Biochemist: The target is the bacterial UPF0102 protein A2110_02410: MAKHNVTGAQGEEAAQQFLKRKRYRVLERNIRTRLAEIDLVCRSPRRDTLVFVEVRARTENNAGSPEESIGRAKRTRLVRAAEAYVALKNYTGMYRIDAVCIVFSPSGEILRINHYENITE

The starting binder is a nanobody, numbered sequentially: QVQLQESGGGLVQAGGSLRLSCAASGSISRKRPTGWYRQAPGKLRELVAAIYYPGDIDYADSVKGRFTISRDNAKNTVYLQMNSLKAEDTAVYYCNAGQYFSGLRWMYWGQGTQVTVSS

Predicted starting complex, target first:
């Protein structure tokens, strides 16, 4: 019986719509690399930067914010996954790693969405 | 502004060894992932070995136990020691290095060096 895994799929869809409204172009979803899965690969609104997006979602009832789930180990894996993707695609431009964090009500309504640029400095 | 120069490629018999070098010139970020990739004719470029900040190493499954990547920071050079070479290791080998500035990242690539393993 699934307990909270529904918010993963809901979160990814919400993140995509949110980023599209910010004029990001979503290029790929759920890309597996040798090192980690990448939730979204986007082009920035000016098209000069490839943006890898980690999506984190929580239901409001639970302890901890979605932001707290992106620890140092996860950030390291995201950097490595982005590097692997860039190398595989022979991409030579600039890239960065962002996060989109979402809180849902228990009924599935979006209570907030926050976009954090450059989470892996 | 960064240039990468590979060397050490050539023709070698199966079972033999080669050591590739990749020397970097120009300004480089302190947080620089670096690695070796290869591309055989008609195939996609694939990872061989990479060093990630702060020092973790990843190897492709096909080369684990046979290849060793290392870095000499004083010489700004990355090495790939290739032992027990097989015909399927024949490819052009490229090194790369990442650059990081103010939250933005990008990669530099060398021109490649040919490795040919004869049976």
């Amino acid at each position: 019986m699934a307990k909270h895994n529904v918010t993963g799929a809901q979160g990814e869809e919400a993140a995509q719509q949110f980023l599209k409204r910010k004029r990001y172009r979503v290029l790929e979803r759920n890309i597996r690399t040798r090192l980690a899965e990448i939730d979204l690969v986007c082009r920035s609104p000016r098209r000069d930067t490839l943006v890898f997006v980690e999506v984190r979602a929580r239901t409001e009832n639970n302890a901890g914010s979605p932001e707290e789930s992106i620890g140092r180990a996860k950030r390291t894996r995201l950097v490595r996954a982005a590097e692997a993707y860039v190398a595989l695609k022979n991409y030579t431009g600039m890239y960065r790693i962002d996060a989109v964090c979402i809180v849902f009500s228990p009924s599935g309504e979006i209570l907030r969405i926050n976009h954090y640029e450059n989470i892996t400095e | 502004q960064v240039q990468l120069q590979e060397s050490g490629g050539g023709l070698v018999q199966a079972g033999g060894s080669l050591r590739l070098s990749c020397a970097a010139s120009g300004s480089i970020s302190r947080k620089r992932p670096t690695g070796w990739y290869r591309q055989a004719p008609g195939k996609l470029r694939e990872l061989v070995a990479a060093i990630y900040y702060p020092g973790d190493i990843d190897y492709a499954d096909s080369v684990k136990g046979r290849f060793t990547i290392s870095r000499d920071n004083a010489k700004n050079t990355v090495y790939l020691q290739m032992n027990s070479l097989k015909a399927e290791d024949t490819a052009v080998y490229y090194c790369n290095a990442g650059q990081y500035f103010s939250g933005l990242r990008w990669m530099y690539w060398g021109q490649g060096t040919q490795v040919t393993v004869s049976s």

Where do they meet?

Structural biologist: The nanobody covers the target's helix around Arg80 and Glu83, the strand around Tyr95, and loops bearing Arg34 and Thr120. All structures and outcomes here are computed, and none is confirmed by experiment.

Biochemist: The first step is S102R in CDR3, where the serine has no stable contact. Is binding gained or reduced?

Structural biologist: Gained, by prediction, so this becomes the current lead. Arg102 only grazes target Asn118, which hardly explains the gain.

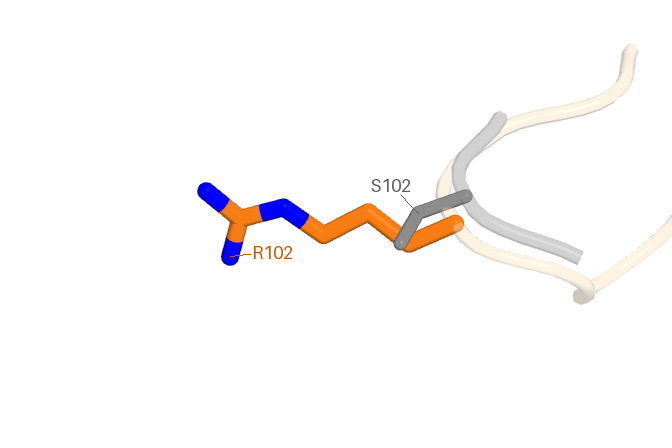
S102R, with no target residue near enough to draw; close-ups show old side chains gray, new ones orange and target residues blue. In every panel, a dashed line is a polar contact in that particular model; the text goes by what most predictions agree on, which may be fewer bonds.

Biochemist: In CDR2, Tyr52 rests on target Arg80 and Asp58 brushes target Leu35. Does Y52T/D58Y make the binder stickier?

Structural biologist: No, far less sticky in the prediction, with no reliable pose. Either mutation could be responsible.

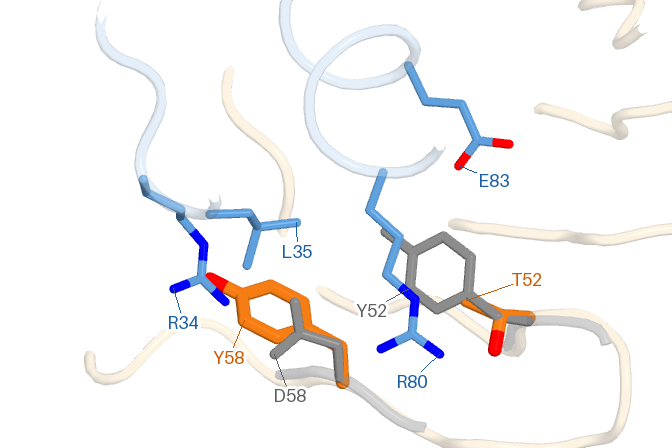
Y52T/D58Y laid onto the earlier pose, with target Arg34, Leu35, Arg80 and Glu83.

Biochemist: Y52N/D58L replaces the same pair. Is my colleague right that it binds more poorly than the current lead?

Structural biologist: Yes, predicted binding is much poorer, and the pose is again uncertain. Both variants remove a ring and a negative charge near target arginines, and either loss may matter.

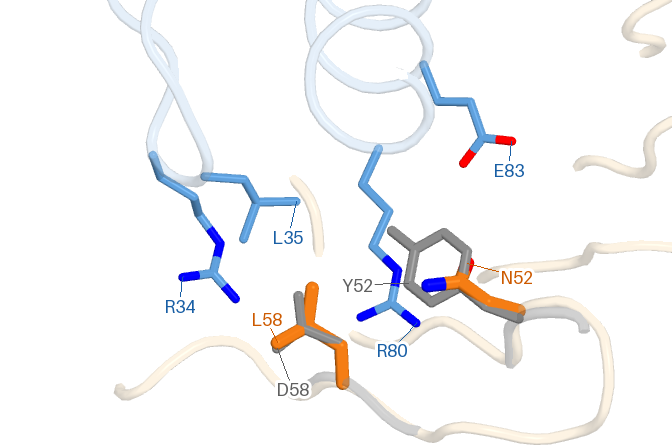
Y52N/D58L laid onto the earlier pose, with target Arg34, Leu35, Arg80 and Glu83.

Biochemist: Y52F alone removes just the hydroxyl from the ring on target Arg80. How does it compare?

Structural biologist: It is predicted to bind far worse, with no dependable pose to explain why. In this background, even that small change is costly.

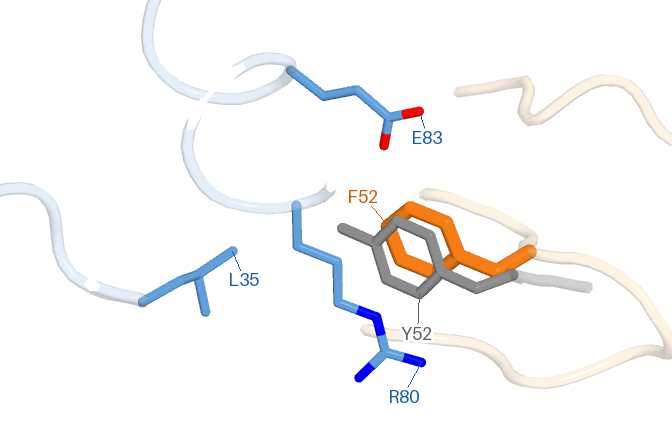
Y52F with target Leu35, Arg80 and Glu83.

Biochemist: Y52V/L104F changes that tyrosine and the CDR3 leucine lying against target Met94. Is binding gained or reduced?

Structural biologist: Greatly reduced in the model, which finds no convincing pose. With position 52 also changed, Phe104 cannot be judged separately.

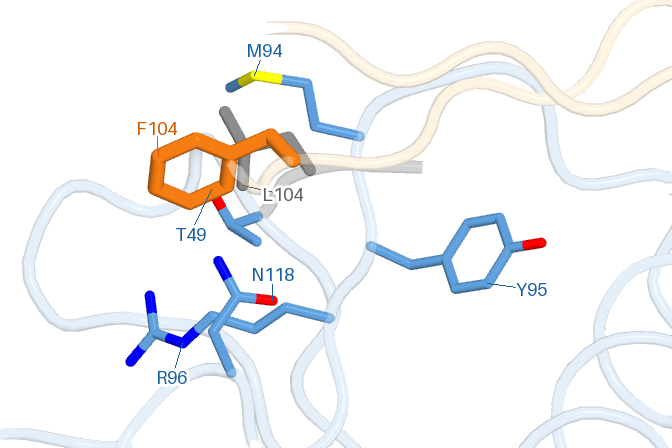
L104F with target Met94, Tyr95 and Arg96.

Biochemist: Next is G98L/R105Y in CDR3. Gly98 has no steady contact. Arg105 packs against target Val79 and Tyr95, pairs backbones with Tyr95 and hydrogen-bonds to Thr120. Is this stickier?

Structural biologist: Yes, predicted to be stickier, and it becomes the current lead. Tyr105 keeps all those interactions, Leu98 adds packing on target Tyr95, and framework Tyr37 reaches target Leu88. More nonpolar surface probably suits this hydrophobic patch, though the credit cannot be divided between the mutations.

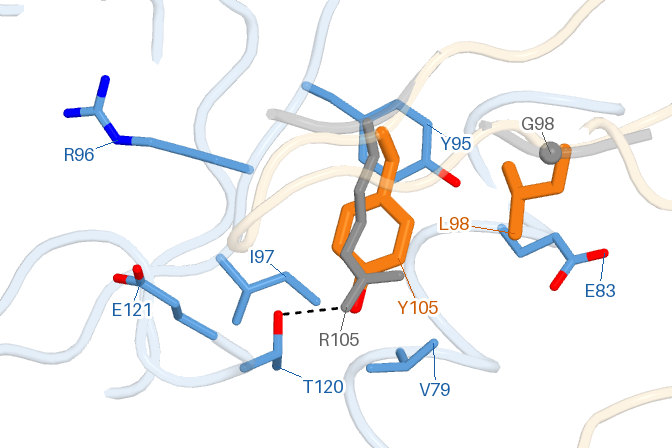
G98L/R105Y with target Val79, Glu83, Tyr95 and Thr120.

Biochemist: CDR3's Phe101 makes no lasting target contact. My colleague expects F101I to weaken binding. Do you agree?

Structural biologist: Yes, the computed loss is large. Ile101 makes no lasting contact either, but Tyr100 loses its hydrogen bond to target Thr120, and Arg102 its salt bridge to target Glu121. The phenylalanine may support the loop's shape.

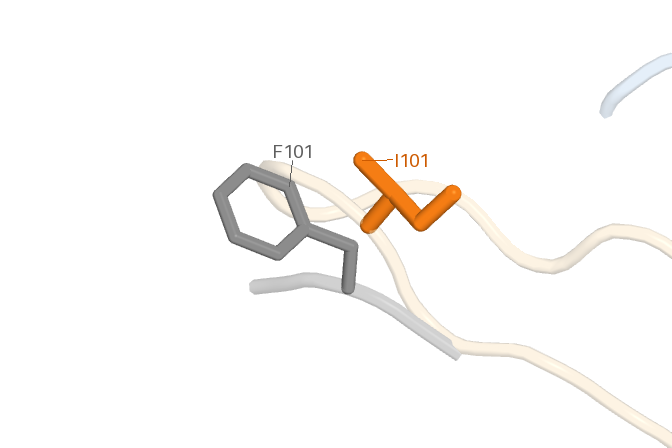
F101I, with no target residue near enough to draw.

Biochemist: T34N/F101I also changes CDR1's Thr34, which grazes target Glu83. How does it compare with the current lead?

Structural biologist: Its modelled binding is far worse. Asn34 has no steady contact, and the same CDR3 bonds disappear. F101I was already damaging alone, so this says little about the asparagine.

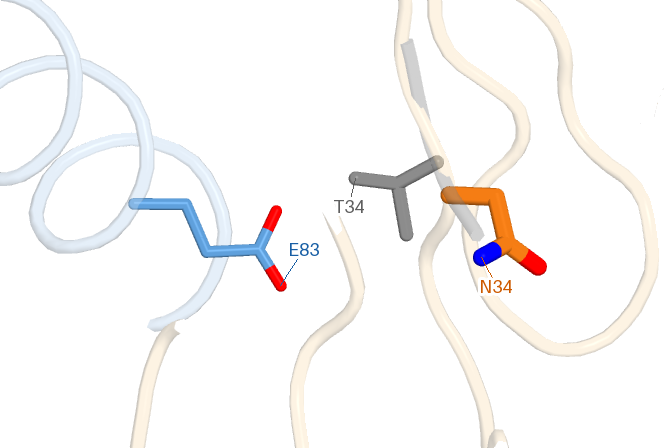
T34N with target Glu83.

Biochemist: CDR2's Tyr53 makes a backbone hydrogen bond with target Arg80. Is binding gained or reduced with Y53S?

Structural biologist: Sharply reduced, by prediction. Ser53 loses touch with the target, and neighboring Tyr52 leaves target Leu35. The ring may help seat CDR2.

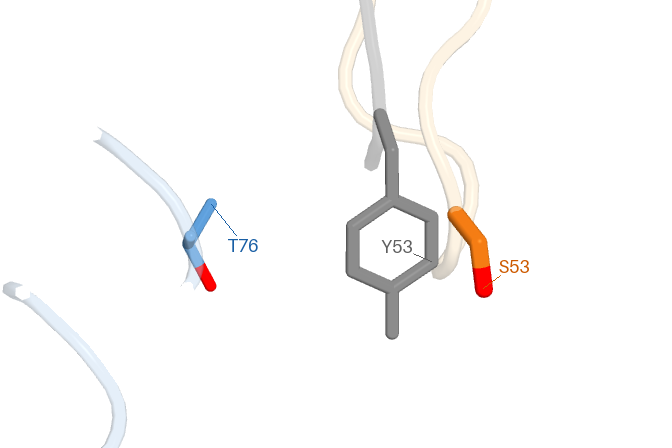
Y53S with target Thr76.

Biochemist: Tyr52 now packs against target Leu35, Arg80 and Glu83, while Asp58 forms a salt bridge with target Arg34. Does Y52F/D58E make it stickier?

Structural biologist: Yes, the model finds it stickier, making it the current lead. Phe52 lies on target Arg80, Glu83 and Ala84. Glu58 keeps the salt bridge and covers target Leu35, while Tyr53 and Pro54 settle against target Thr76. Y52F fared badly earlier, so context matters: the longer acid, the intervening CDR3 mutations, or both may accommodate it.

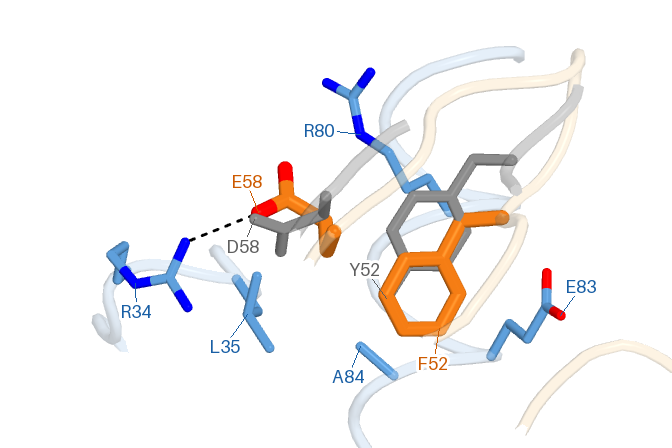
Y52F/D58E with target Arg34, Leu35, Arg80, Glu83 and Ala84.

Biochemist: F52R/G103H replaces that ring on the helix and a CDR3 glycine skimming target Tyr95 to Ile97 and the C-terminal tail. My colleague suspects poorer binding. Is that so?

Structural biologist: Yes, much poorer in the prediction, and the pose shifts. Arg52 forms a salt bridge with target Glu83 but sits near the like charge of Arg80. His103 merely grazes target Arg96 and Asn118. Repulsion or added bulk could be responsible.

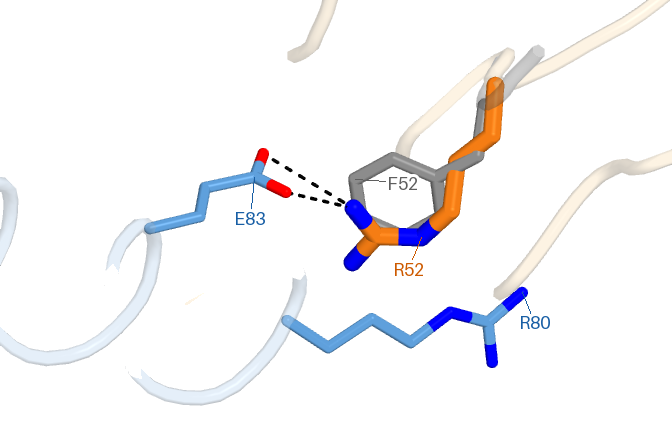
F52R with target Arg80 and Glu83, the old binder laid onto the new pose.

Biochemist: How does T34Y compare, replacing the threonine that lightly touches target Glu83?

Structural biologist: It is expected to bind far worse. Tyr34 finds no stable partner, and Tyr37, Phe52 and Tyr53 each lose a contact with the target's helix. The ring may crowd its neighbors.

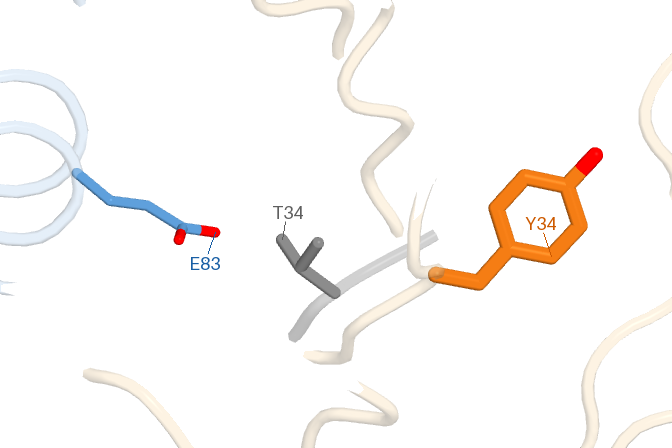
T34Y with target Glu83.

Biochemist: Tyr53 now packs against target Thr76 and Val79, with a backbone hydrogen bond to Glu83. Tyr59 brushes target Arg34. Is binding gained or reduced with Y53W/Y59N?

Structural biologist: Heavily reduced, as computed. Asn59 still brushes target Arg34, but Trp53 only skims Thr76 and Glu83. Tryptophan may fit the helix poorly, though its effect is not isolated.

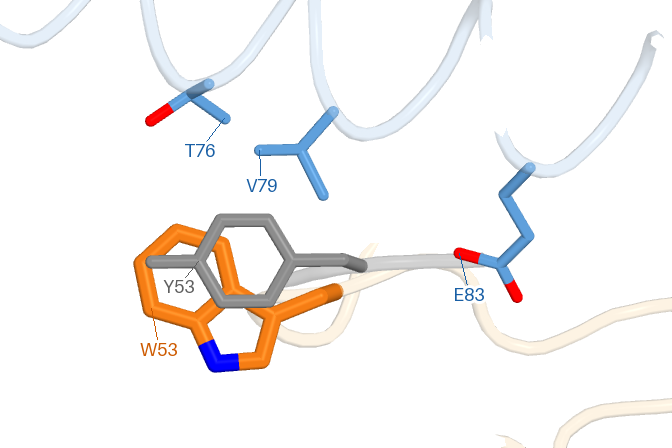
Y53W with target Thr76, Val79 and Glu83.

Biochemist: F52G/Y53R replaces both CDR2 rings lying on that helix. Is it stickier?

Structural biologist: No, predicted to be far less sticky. Gly52 has no steady contact, and Arg53 approaches target Arg72. Lost packing and repulsion plausibly both contribute.

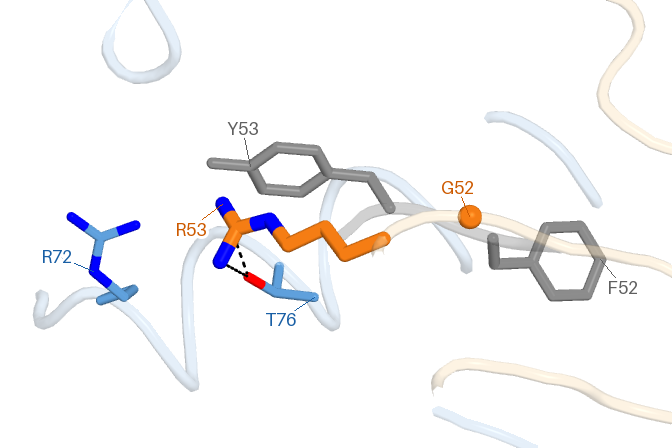
F52G/Y53R with target Arg72 and Thr76, the old binder laid onto the new pose.

Biochemist: Y53K/L98W changes that same tyrosine and the leucine against target Glu83 and Tyr95. Is my colleague right to expect weaker binding?

Structural biologist: Yes, much weaker in the model. Trp98 adds packing on target Val86 and Ala87 and a hydrogen bond to Tyr95, but Lys53 makes no stable contact, and framework Arg45 loses its bond to target Asn90. More contacts at one position need not improve the whole interface.

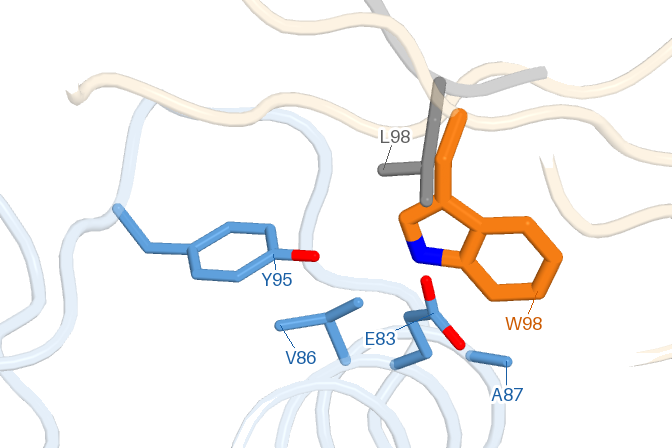
L98W with target Glu83, Val86, Ala87 and Tyr95.

Biochemist: Tyr105 lies on target Val79 and Tyr95, and Met107 on target Val86 and Ala87. They pair backbones with target Tyr95 and Gly93, respectively. How does Y105M/M107H compare?

Structural biologist: Predicted binding is far worse, with no trustworthy pose. Changing both side chains may unsettle the strand pairing, but neither can be singled out.

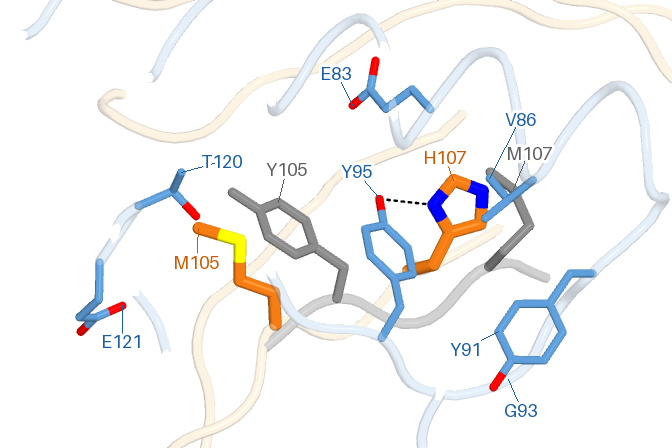
Y105M/M107H with target Val86, Gly93, Tyr95 and Thr120.

Biochemist: Which design is best overall?

Structural biologist: The one carrying Y52F/D58E/G98L/S102R/R105Y, with a confidently modelled interface and far better predicted binding than the start: QVQLQESGGGLVQAGGSLRLSCAASGSISRKRPTGWYRQAPGKLRELVAAIFYPGDIEYADSVKGRFTISRDNAKNTVYLQMNSLKAEDTAVYYCNALQYFRGLYWMYWGQGTQVTVSS

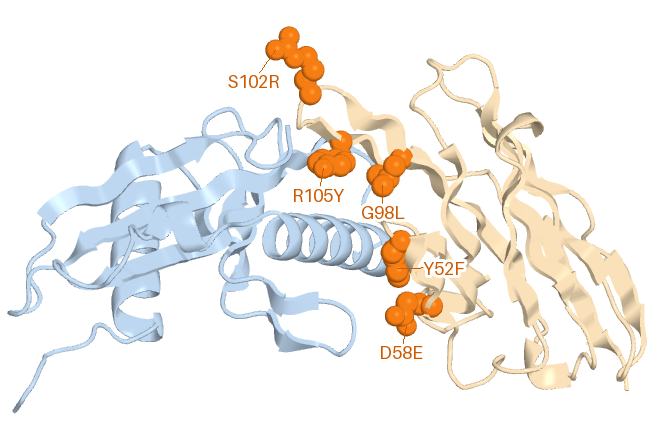
The final complex, with the target pale blue, the binder pale orange and side chains that differ from the start as orange spheres.

Biochemist: What does this target want from a binder?

Structural biologist: The predictions favor aromatic rings on its helix, with binder Phe52 against Arg80 to Ala84 and Tyr53 against Thr76 and Val79. They favor acids at binder positions 56 and 58, facing target Arg80 and Arg34. Phe52 succeeds only alongside Glu58 and the revised CDR3.

In CDR3, the favored design pairs backbones with the target's strand through Tyr105 and Met107, with Leu98, Leu104 and Trp106 adding hydrophobic cover around target Met94 and Tyr95. Arg102 meets target Glu121, while framework Tyr37 and Trp109 cover target Ala87.

The predictions argue against small or positively charged residues at binder positions 52 and 53, a bulky ring at 34, and swapping Phe101 for isoleucine, even though it has no steady contact with the target.